The binder, a nanobody, covers a patch on the S1 motif domain of Mycobacterium tuberculosis ribonuclease E where strands and a short helix present hydrophobic side chains, flanked by polar and basic loops.

Target sequence: GNIYLGIVQNVLPSMEAAFVDIGRGRNGVLYAGEVNWDAAGLGGADRKIEQALKPGDYVVVQVSKDPVGHKGARLTTQ

Starting nanobody: EVQLVESGGGVVQPGGSLRLSCVASRIDFSESYMAWYRQTPGNQRDWLATILDDGGTYYADSVKGRFTVSRDNAKNTVYLQMNSLRPEDTALYYCRDEFDGYWGQGTLVTVSS

Folding the sequences together gives this model.
Amino acid sequence: GNIYLGIVQNVLPSMEAAFVDIGRGRNGVLYAGEVNWDAAGLGGADRKIEQALKPGDYVVVQVSKDPVGHKGARLTTQ
Amino acid sequence: EVQLVESGGGVVQPGGSLRLSCVASRIDFSESYMAWYRQTPGNQRDWLATILDDGGTYYADSVKGRFTVSRDNAKNTVYLQMNSLRPEDTALYYCRDEFDGYWGQGTLVTVSS
């Protein structure tokens, strides 16, 4: 999928996900399982979405699943 | 235009309960991820709870066990049941569709003796 420079809108620790504005009308969702932890410099117990991202951060993301209906794209940093 | 309208706020004593409602229009509510946030003056909005389209729920640690999010898709409504309220729960409460990113106007909850 296409690559975007996104802006983190919110980080939901217990959902293990973040919502990211990629400039496409609807936020995409970045799940913790789609984060490149090595690139983020995080290992072990520090591999939590709130350790990698905070609201307002810029993040390079790639669409891993196109939007379906109301749901926005699924994103990855891998 | 997406429109989110929160209601049910008010003044309540510590230990009390309130139920907030948020009615959504002009969205595909049954496929939405609906969430509750709150904001105190001078601070950013804090995430509290999210309910997915399939009914799965997630909570911030600060409210887990005290707050319950639920939805009624027939009424395009998401609820927040708040129990065991504390003075630090005093805030303006907002609902949000996490994919659309729109905010409602908020409903004020004041917890004081």
């Amino acid at each position: 999928g296409n690559i975007y420079l996104g802006i983190v809108q919110n980080v939901l620790p217990s959902m293990e996900a973040a919502f990211v504005d990629i400039g496409r009308g609807r936020n995409g969702v970045l799940y913790a399982g789609e984060v490149n932890w090595d690139a983020a410099g995080l290992g072990g117990a520090d591999r939590k979405i709130e350790q990698a991202l905070k609201p307002g951060d810029y993040v390079v993301v790639q669409v891993s699943k196109d939007p379906v209906g109301h749901k926005g794209a699924r994103l990855t940093t891998q | 235009e997406v429109q989110l309208v929160e209601s049910g706020g008010g003044v309540v004593q510590p230990g009390g309960s309130l139920r907030l409602s948020c009615v959504a229009s002009r969205i595909d509510f049954s496929e939405s991820y609906m969430a509750w946030y709150r904001q105190t003056p001078g601070n950013q909005r804090d995430w509290l709870a999210t309910i997915l389209d399939d009914g799965g729920t997630y909570y911030a640690d600060s409210v887990k066990g005290r707050f319950t999010v639920s939805r009624d898709n027939a009424k395009n409504t998401v609820y927040l049941q708040m129990n065991s309220l504390r003075p630090e729960d005093t805030a303006l409460y907002y609902c949000r569709d996490e994919f659309d990113g729109y905010w409602g106007q908020g409903t004020l909850v004041t917890v004081s003796s």

Every structure and binding verdict here comes from computation, not experiment. Numbering is sequential along each chain, without an antibody scheme, and residues are the binder's unless marked as the target's.

Initially, CDR2 and framework W47 cover target L12 through M15, while framework Y37 hydrogen-bonds to target N10. CDR1 and CDR3 meet target F19, H70 and K71. The best design so far is called the reference, and each trial starts from it.

## Trial 1

T50→V with Y58→F, both in CDR2, is predicted to be advantageous. V50 keeps threonine's contact with target L12, and F58 keeps tyrosine's with target S14 and M15. Each mutation removes a hydroxyl, which plausibly suits this largely nonpolar surface. Both are carried into the new reference.

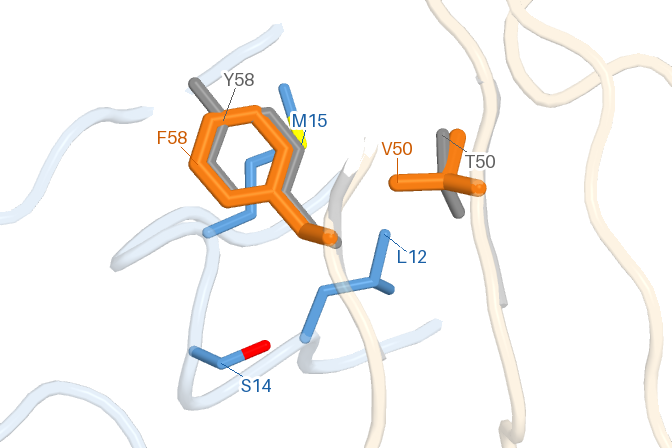
T50→V and Y58→F, with old side chains gray, new ones orange, and target L12, S14 and M15 blue. Dashes in these pictures mark polar contacts in a single prediction; a bond that most other predictions lack is treated as absent in the text.

## Trial 2

L52→F in CDR2 with F99→H in CDR3 is predicted to be severely damaging. In the reference, L52 rests against target M15, and F99 against target F19, H70, K71 and G72. The variant cannot be placed reliably, so crowding at 52 and excess polarity at 99 are only possible explanations.

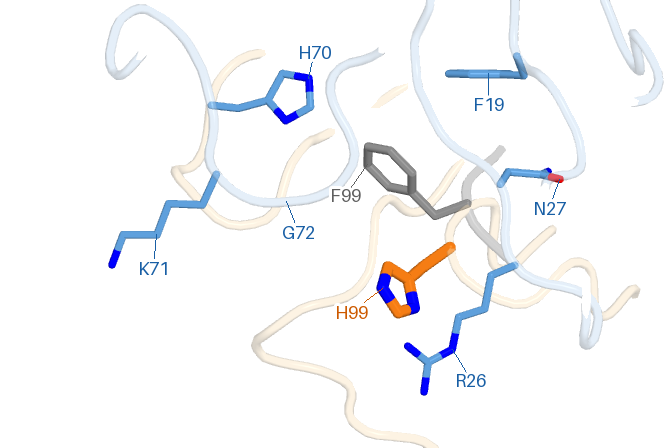
F99→H amid target F19, N27, H70, K71 and G72.

## Trial 3

Pairing Y33→L in CDR1 with L52→F is predicted to be highly damaging. Both original residues touch target M15, and Y33 also meets target F19. No dependable binding arrangement emerges, suggesting that a ring added at 52 cannot replace the one removed at 33.

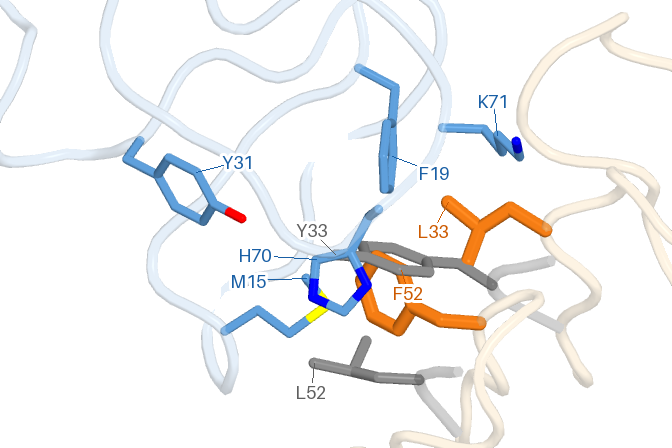
Y33→L and L52→F near target M15, F19 and K71.

## Trial 4

D28→N in CDR1 and the reversion F58→Y are predicted to be tolerated, with no real change. Position 28 still touches target H70, and 58 still meets target S14 and M15. Unless the effects cancel, neither the charge nor the hydroxyl seems important, hinting that V50 mattered more in trial 1. The reference stays.

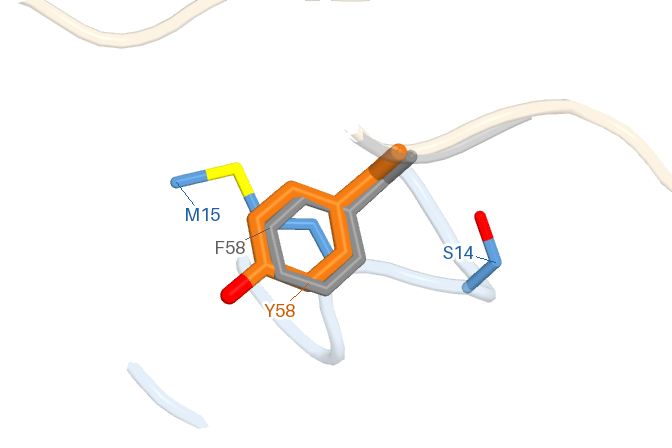
F58→Y beside target S14 and M15.

## Trial 5

Y33→S with E98→D in CDR3 is predicted to be strongly damaging. E98 normally hydrogen-bonds to target N10, makes a backbone hydrogen bond with target N27, and joins Y33 against target F19. Shorter side chains may fall short of the surface, though the variant's placement is too uncertain to tell.

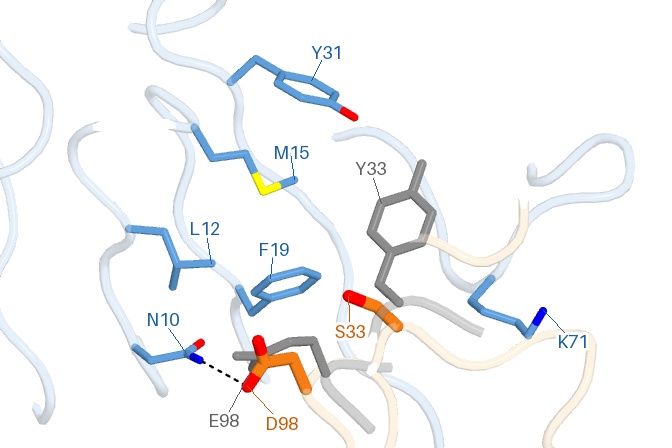
Y33→S and E98→D with target N10, L12, M15 and F19.

## Trial 6

The prediction for F58→I with D100→K in CDR3 is severely damaging. The first removes the ring lying against target S14 and M15. The second reverses a charge that formed a salt bridge with target R26. Repulsion is plausible, but there is no trustworthy model of the complex to inspect.

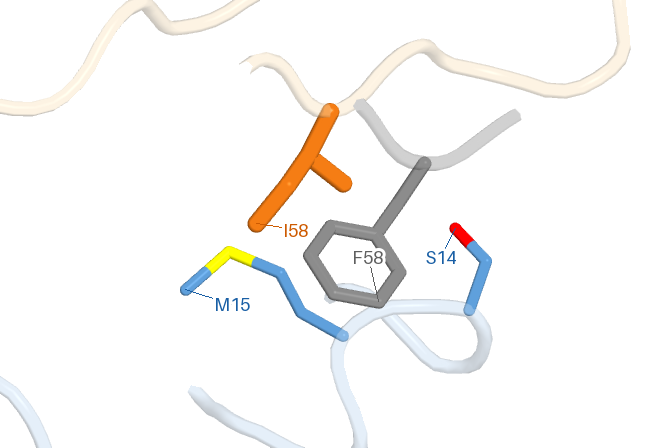
F58→I next to target S14 and M15.

## Trial 7

Two CDR2 mutations, V50→M and Y59→I, are together predicted to be highly damaging. V50 touches target L12, while Y59 makes a backbone hydrogen bond with target S14. The variant finds no convincing fit. Methionine may be too long, or branched isoleucine may disturb the backbone.

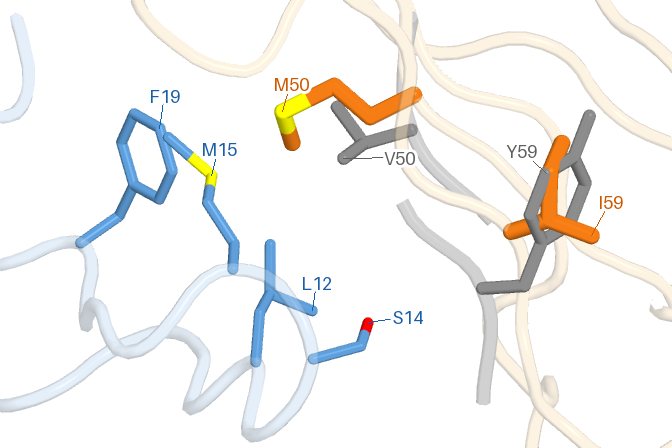
V50→M and Y59→I near target L12, S14, M15 and F19.

## Trial 8

V50→I with D97→S in CDR3 is predicted to be tolerated, roughly level with the reference, which is retained. I50 reaches beyond target L12 to target M15 and F19. However, S97 loses aspartate's hydrogen bond to target H70, F99 leaves that histidine, and F58 leaves target S14. Extra hydrophobic contact may offset these losses.

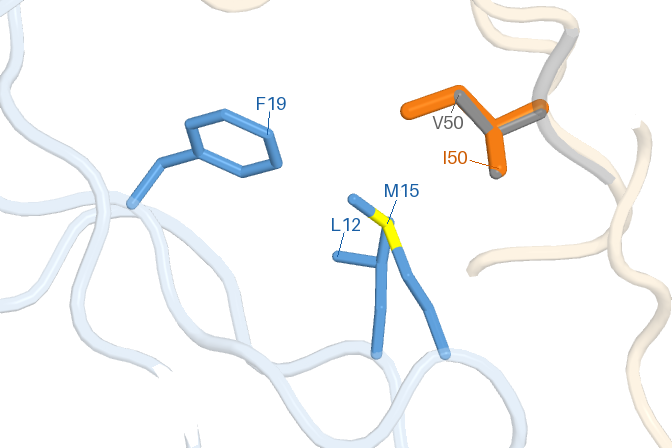
V50→I with target L12, M15 and F19.

## Trial 9

In CDR1, E31→S plus Y33→N is predicted to be strongly damaging. E31 ordinarily lies against target H70 and hydrogen-bonds to its backbone, while Y33 covers target M15 and F19. Small polar replacements probably cannot span these contacts, although the new binding geometry is unresolved.

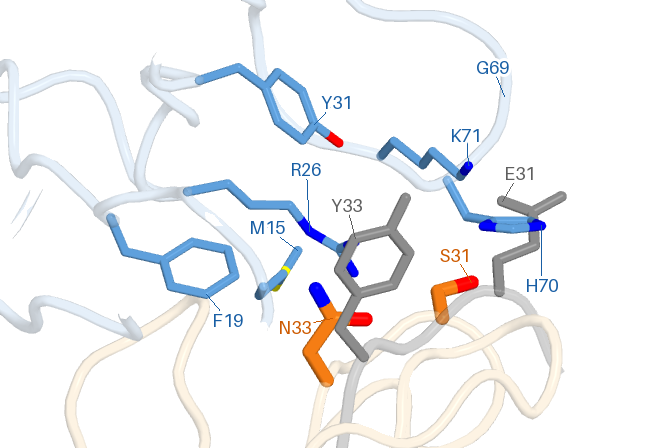
E31→S and Y33→N near target M15, F19, H70 and K71.

## Trial 10

Combining E31→R with F99→I is predicted to be severely damaging. R31 trades glutamate's hold on target H70 for contact with the like-charged target K71. I99 retains target F19 and the backbone bond to target N27 but loses target H70, and D97's hydrogen bond there disappears too. A loosened grip on this loop likely contributes.

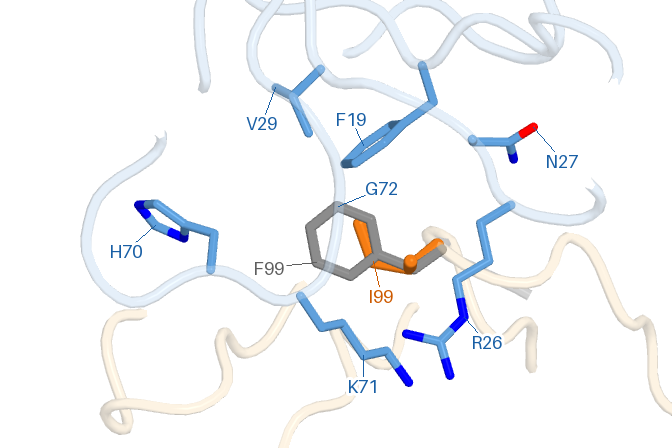
F99→I among target F19, N27, H70, K71 and G72.

## Trial 11

F99→I, now with D100→L, is predicted to be damaging. I99 keeps target F19 and G72 and gains target R26, but gives up target H70 and K71. L100 touches target R26 without aspartate's salt bridge, and E31 stops resting against target H70. Either the missing ring or the missing charge could be responsible.

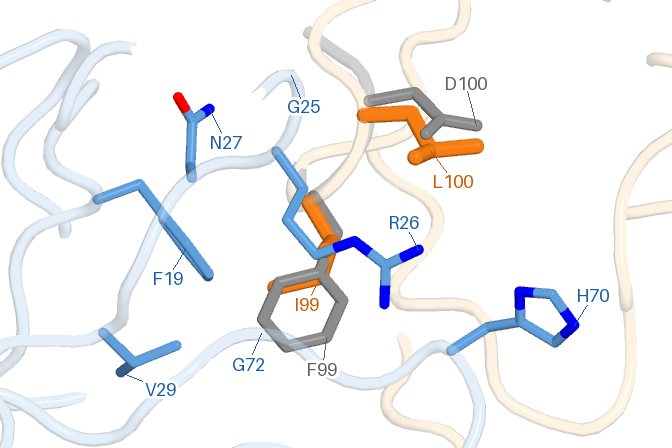
F99→I and D100→L with target F19, R26, H70 and G72.

## Trial 12

Y33→D alongside E98→Y is predicted to be highly damaging. The ring against target M15 and F19 becomes an acid, and the acid bonded to target N10 becomes a ring. No reliable complex results, perhaps because burying a charge on this hydrophobic patch is costly.

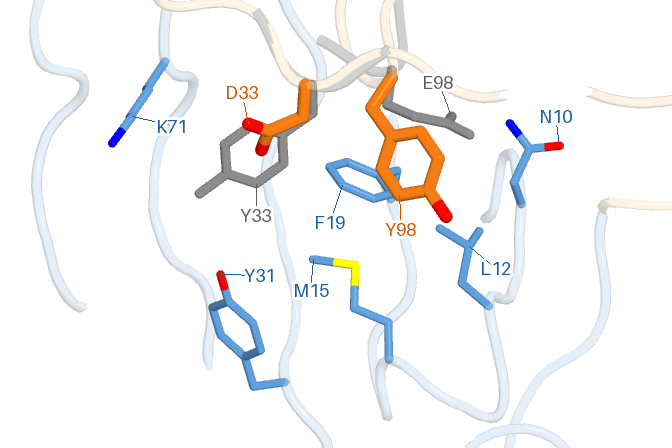
Y33→D and E98→Y, overlaid on the reference pose, with target N10, M15 and F19.

## Trial 13

Within CDR2, D53→I and Y59→Q are jointly predicted to be strongly damaging. Isoleucine cannot reproduce D53's salt bridge to target K71, whereas glutamine could in principle keep Y59's backbone bond with target S14. That casts suspicion on position 53, but the mutations are not separated and the variant's orientation is uncertain.

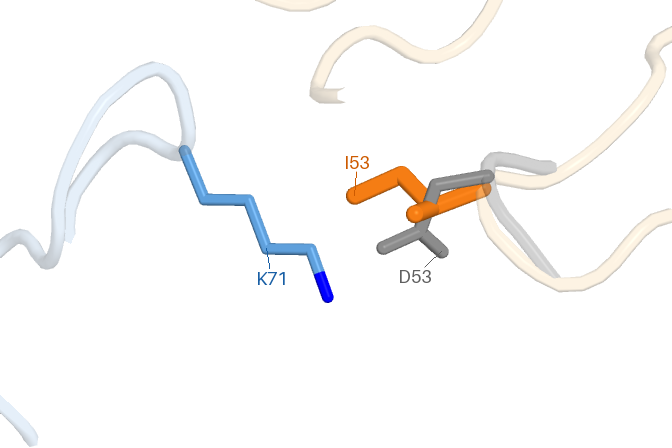
D53→I, overlaid on the reference pose, beside target K71.

## Trial 14

S32→F in CDR1 with Y59→K is predicted to be damaging. K59 preserves the backbone bond with target S14. F32 settles against target H70, which serine only grazed, but F99 loses that contact, and binder R26 approaches target R26. Repulsion between these arginines may help outweigh the new packing.

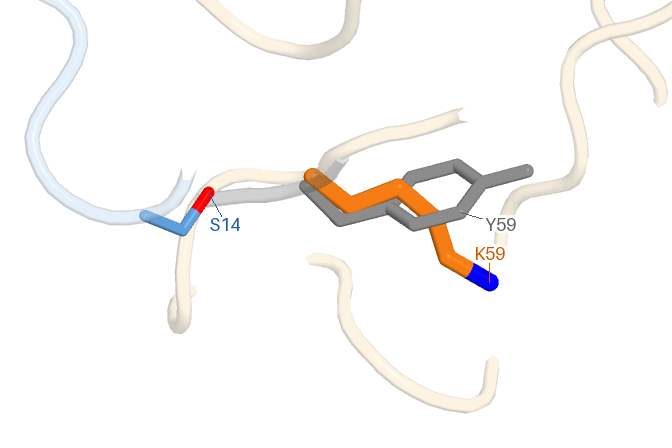
Y59→K beside target S14.

## Trial 15

For E31→F with D100→N, the predicted effect is damaging. F31 meets target K71 instead of target H70, and N100 exchanges the salt bridge to target R26 for a faint touch on target G25. D97 and F99 also lose target H70, and F58 loses target S14. The two acids may help hold their loops in position.

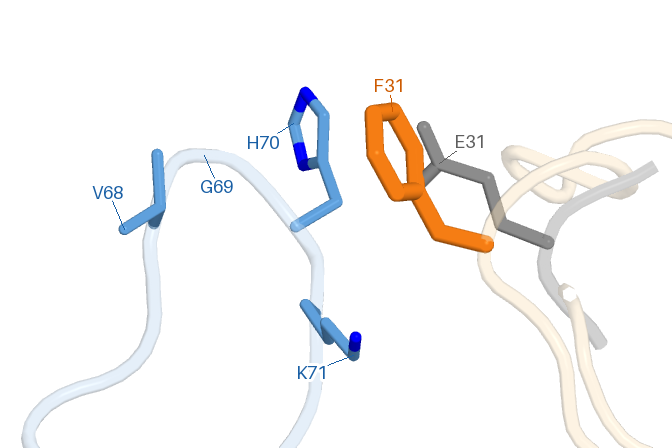
E31→F near target V68, G69, H70 and K71.

## Trial 16

The CDR1 pair I27→L and S32→R is predicted to be severely damaging. Both original residues merely brush target H70, and the variant has no credible placement. The contacts do not explain so large a loss.

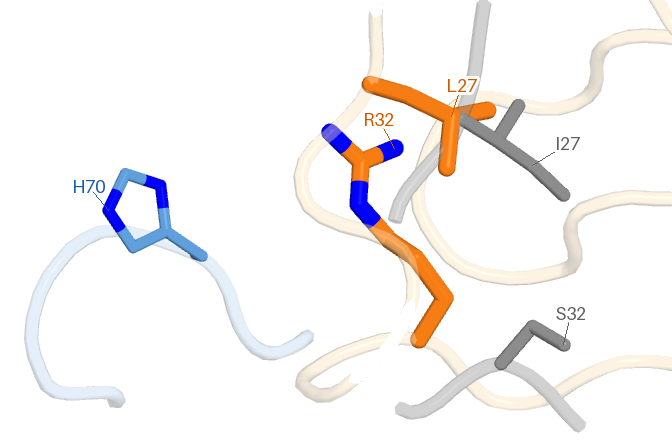
I27→L and S32→R around target H70.

## Trial 17

D28→E in CDR1 with R96→L in CDR3 is predicted to be strongly advantageous. E28 touches target H70 as aspartate did. R96 skimmed target Q9, N10 and N27, while L96 skims only target N10. Elsewhere, W47 gains contact with target S14, and D97 now nestles against target H70. Removing a bulky positive charge may let the binder seat better, but neither mutation is tested alone. Both enter the reference.

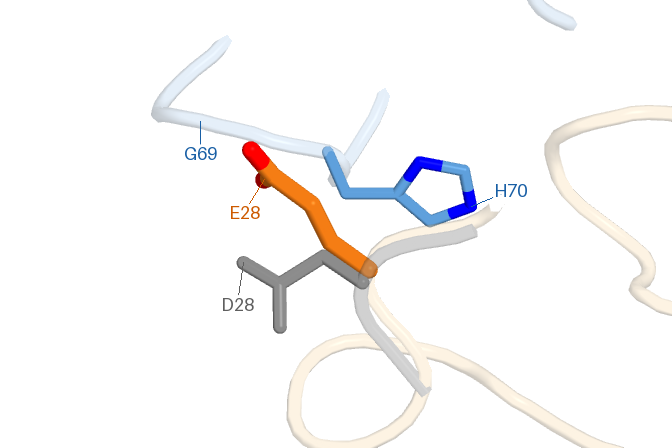
D28→E beside target G69 and H70.

## The resulting design

The best design overall comes from trial 17. It carries D28→E, T50→V, Y58→F and R96→L, has a confidently modelled interface, and is predicted to be far better than the start.

Final sequence: EVQLVESGGGVVQPGGSLRLSCVASRIEFSESYMAWYRQTPGNQRDWLAVILDDGGTFYADSVKGRFTVSRDNAKNTVYLQMNSLRPEDTALYYCLDEFDGYWGQGTLVTVSS

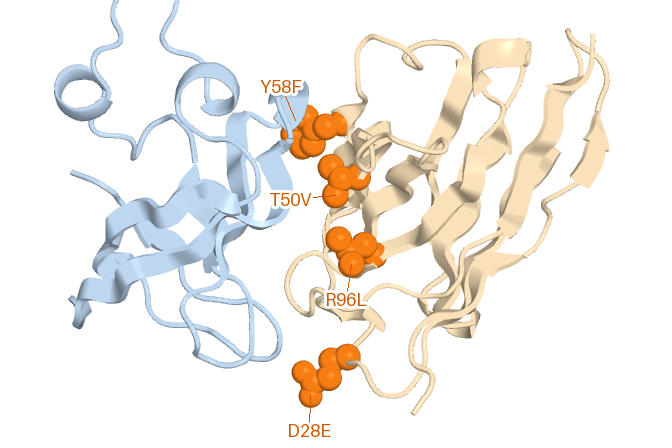
The final complex, with the target pale blue, the binder pale orange, and side chains changed from the start as orange spheres.

## What this target wants

The predictions favor hydrophobic cover for target L12, M15 and F19: aromatics at 33 and 99, leucine at 52, valine or possibly isoleucine at 50, and phenylalanine or tyrosine at 58. Framework Y37 and W47 add contacts but are never varied.

Around that center, they favor acids: E31 and D97 at target H70, D53 at target K71, and E98 at target N10. D97 appears replaceable by serine when accompanied by I50. Every variant lacking D100 fares worse, although its salt bridge to target R26 is not among the final contacts. E28 and L96 are favored as a pair.

The predictions disfavor variants that remove the rings at 33 or 99, replace the acids at 31, 53 or 100, alter E98 or Y59, or enlarge 32 or 52. Because mutations always come in pairs, these preferences for single positions remain inferences.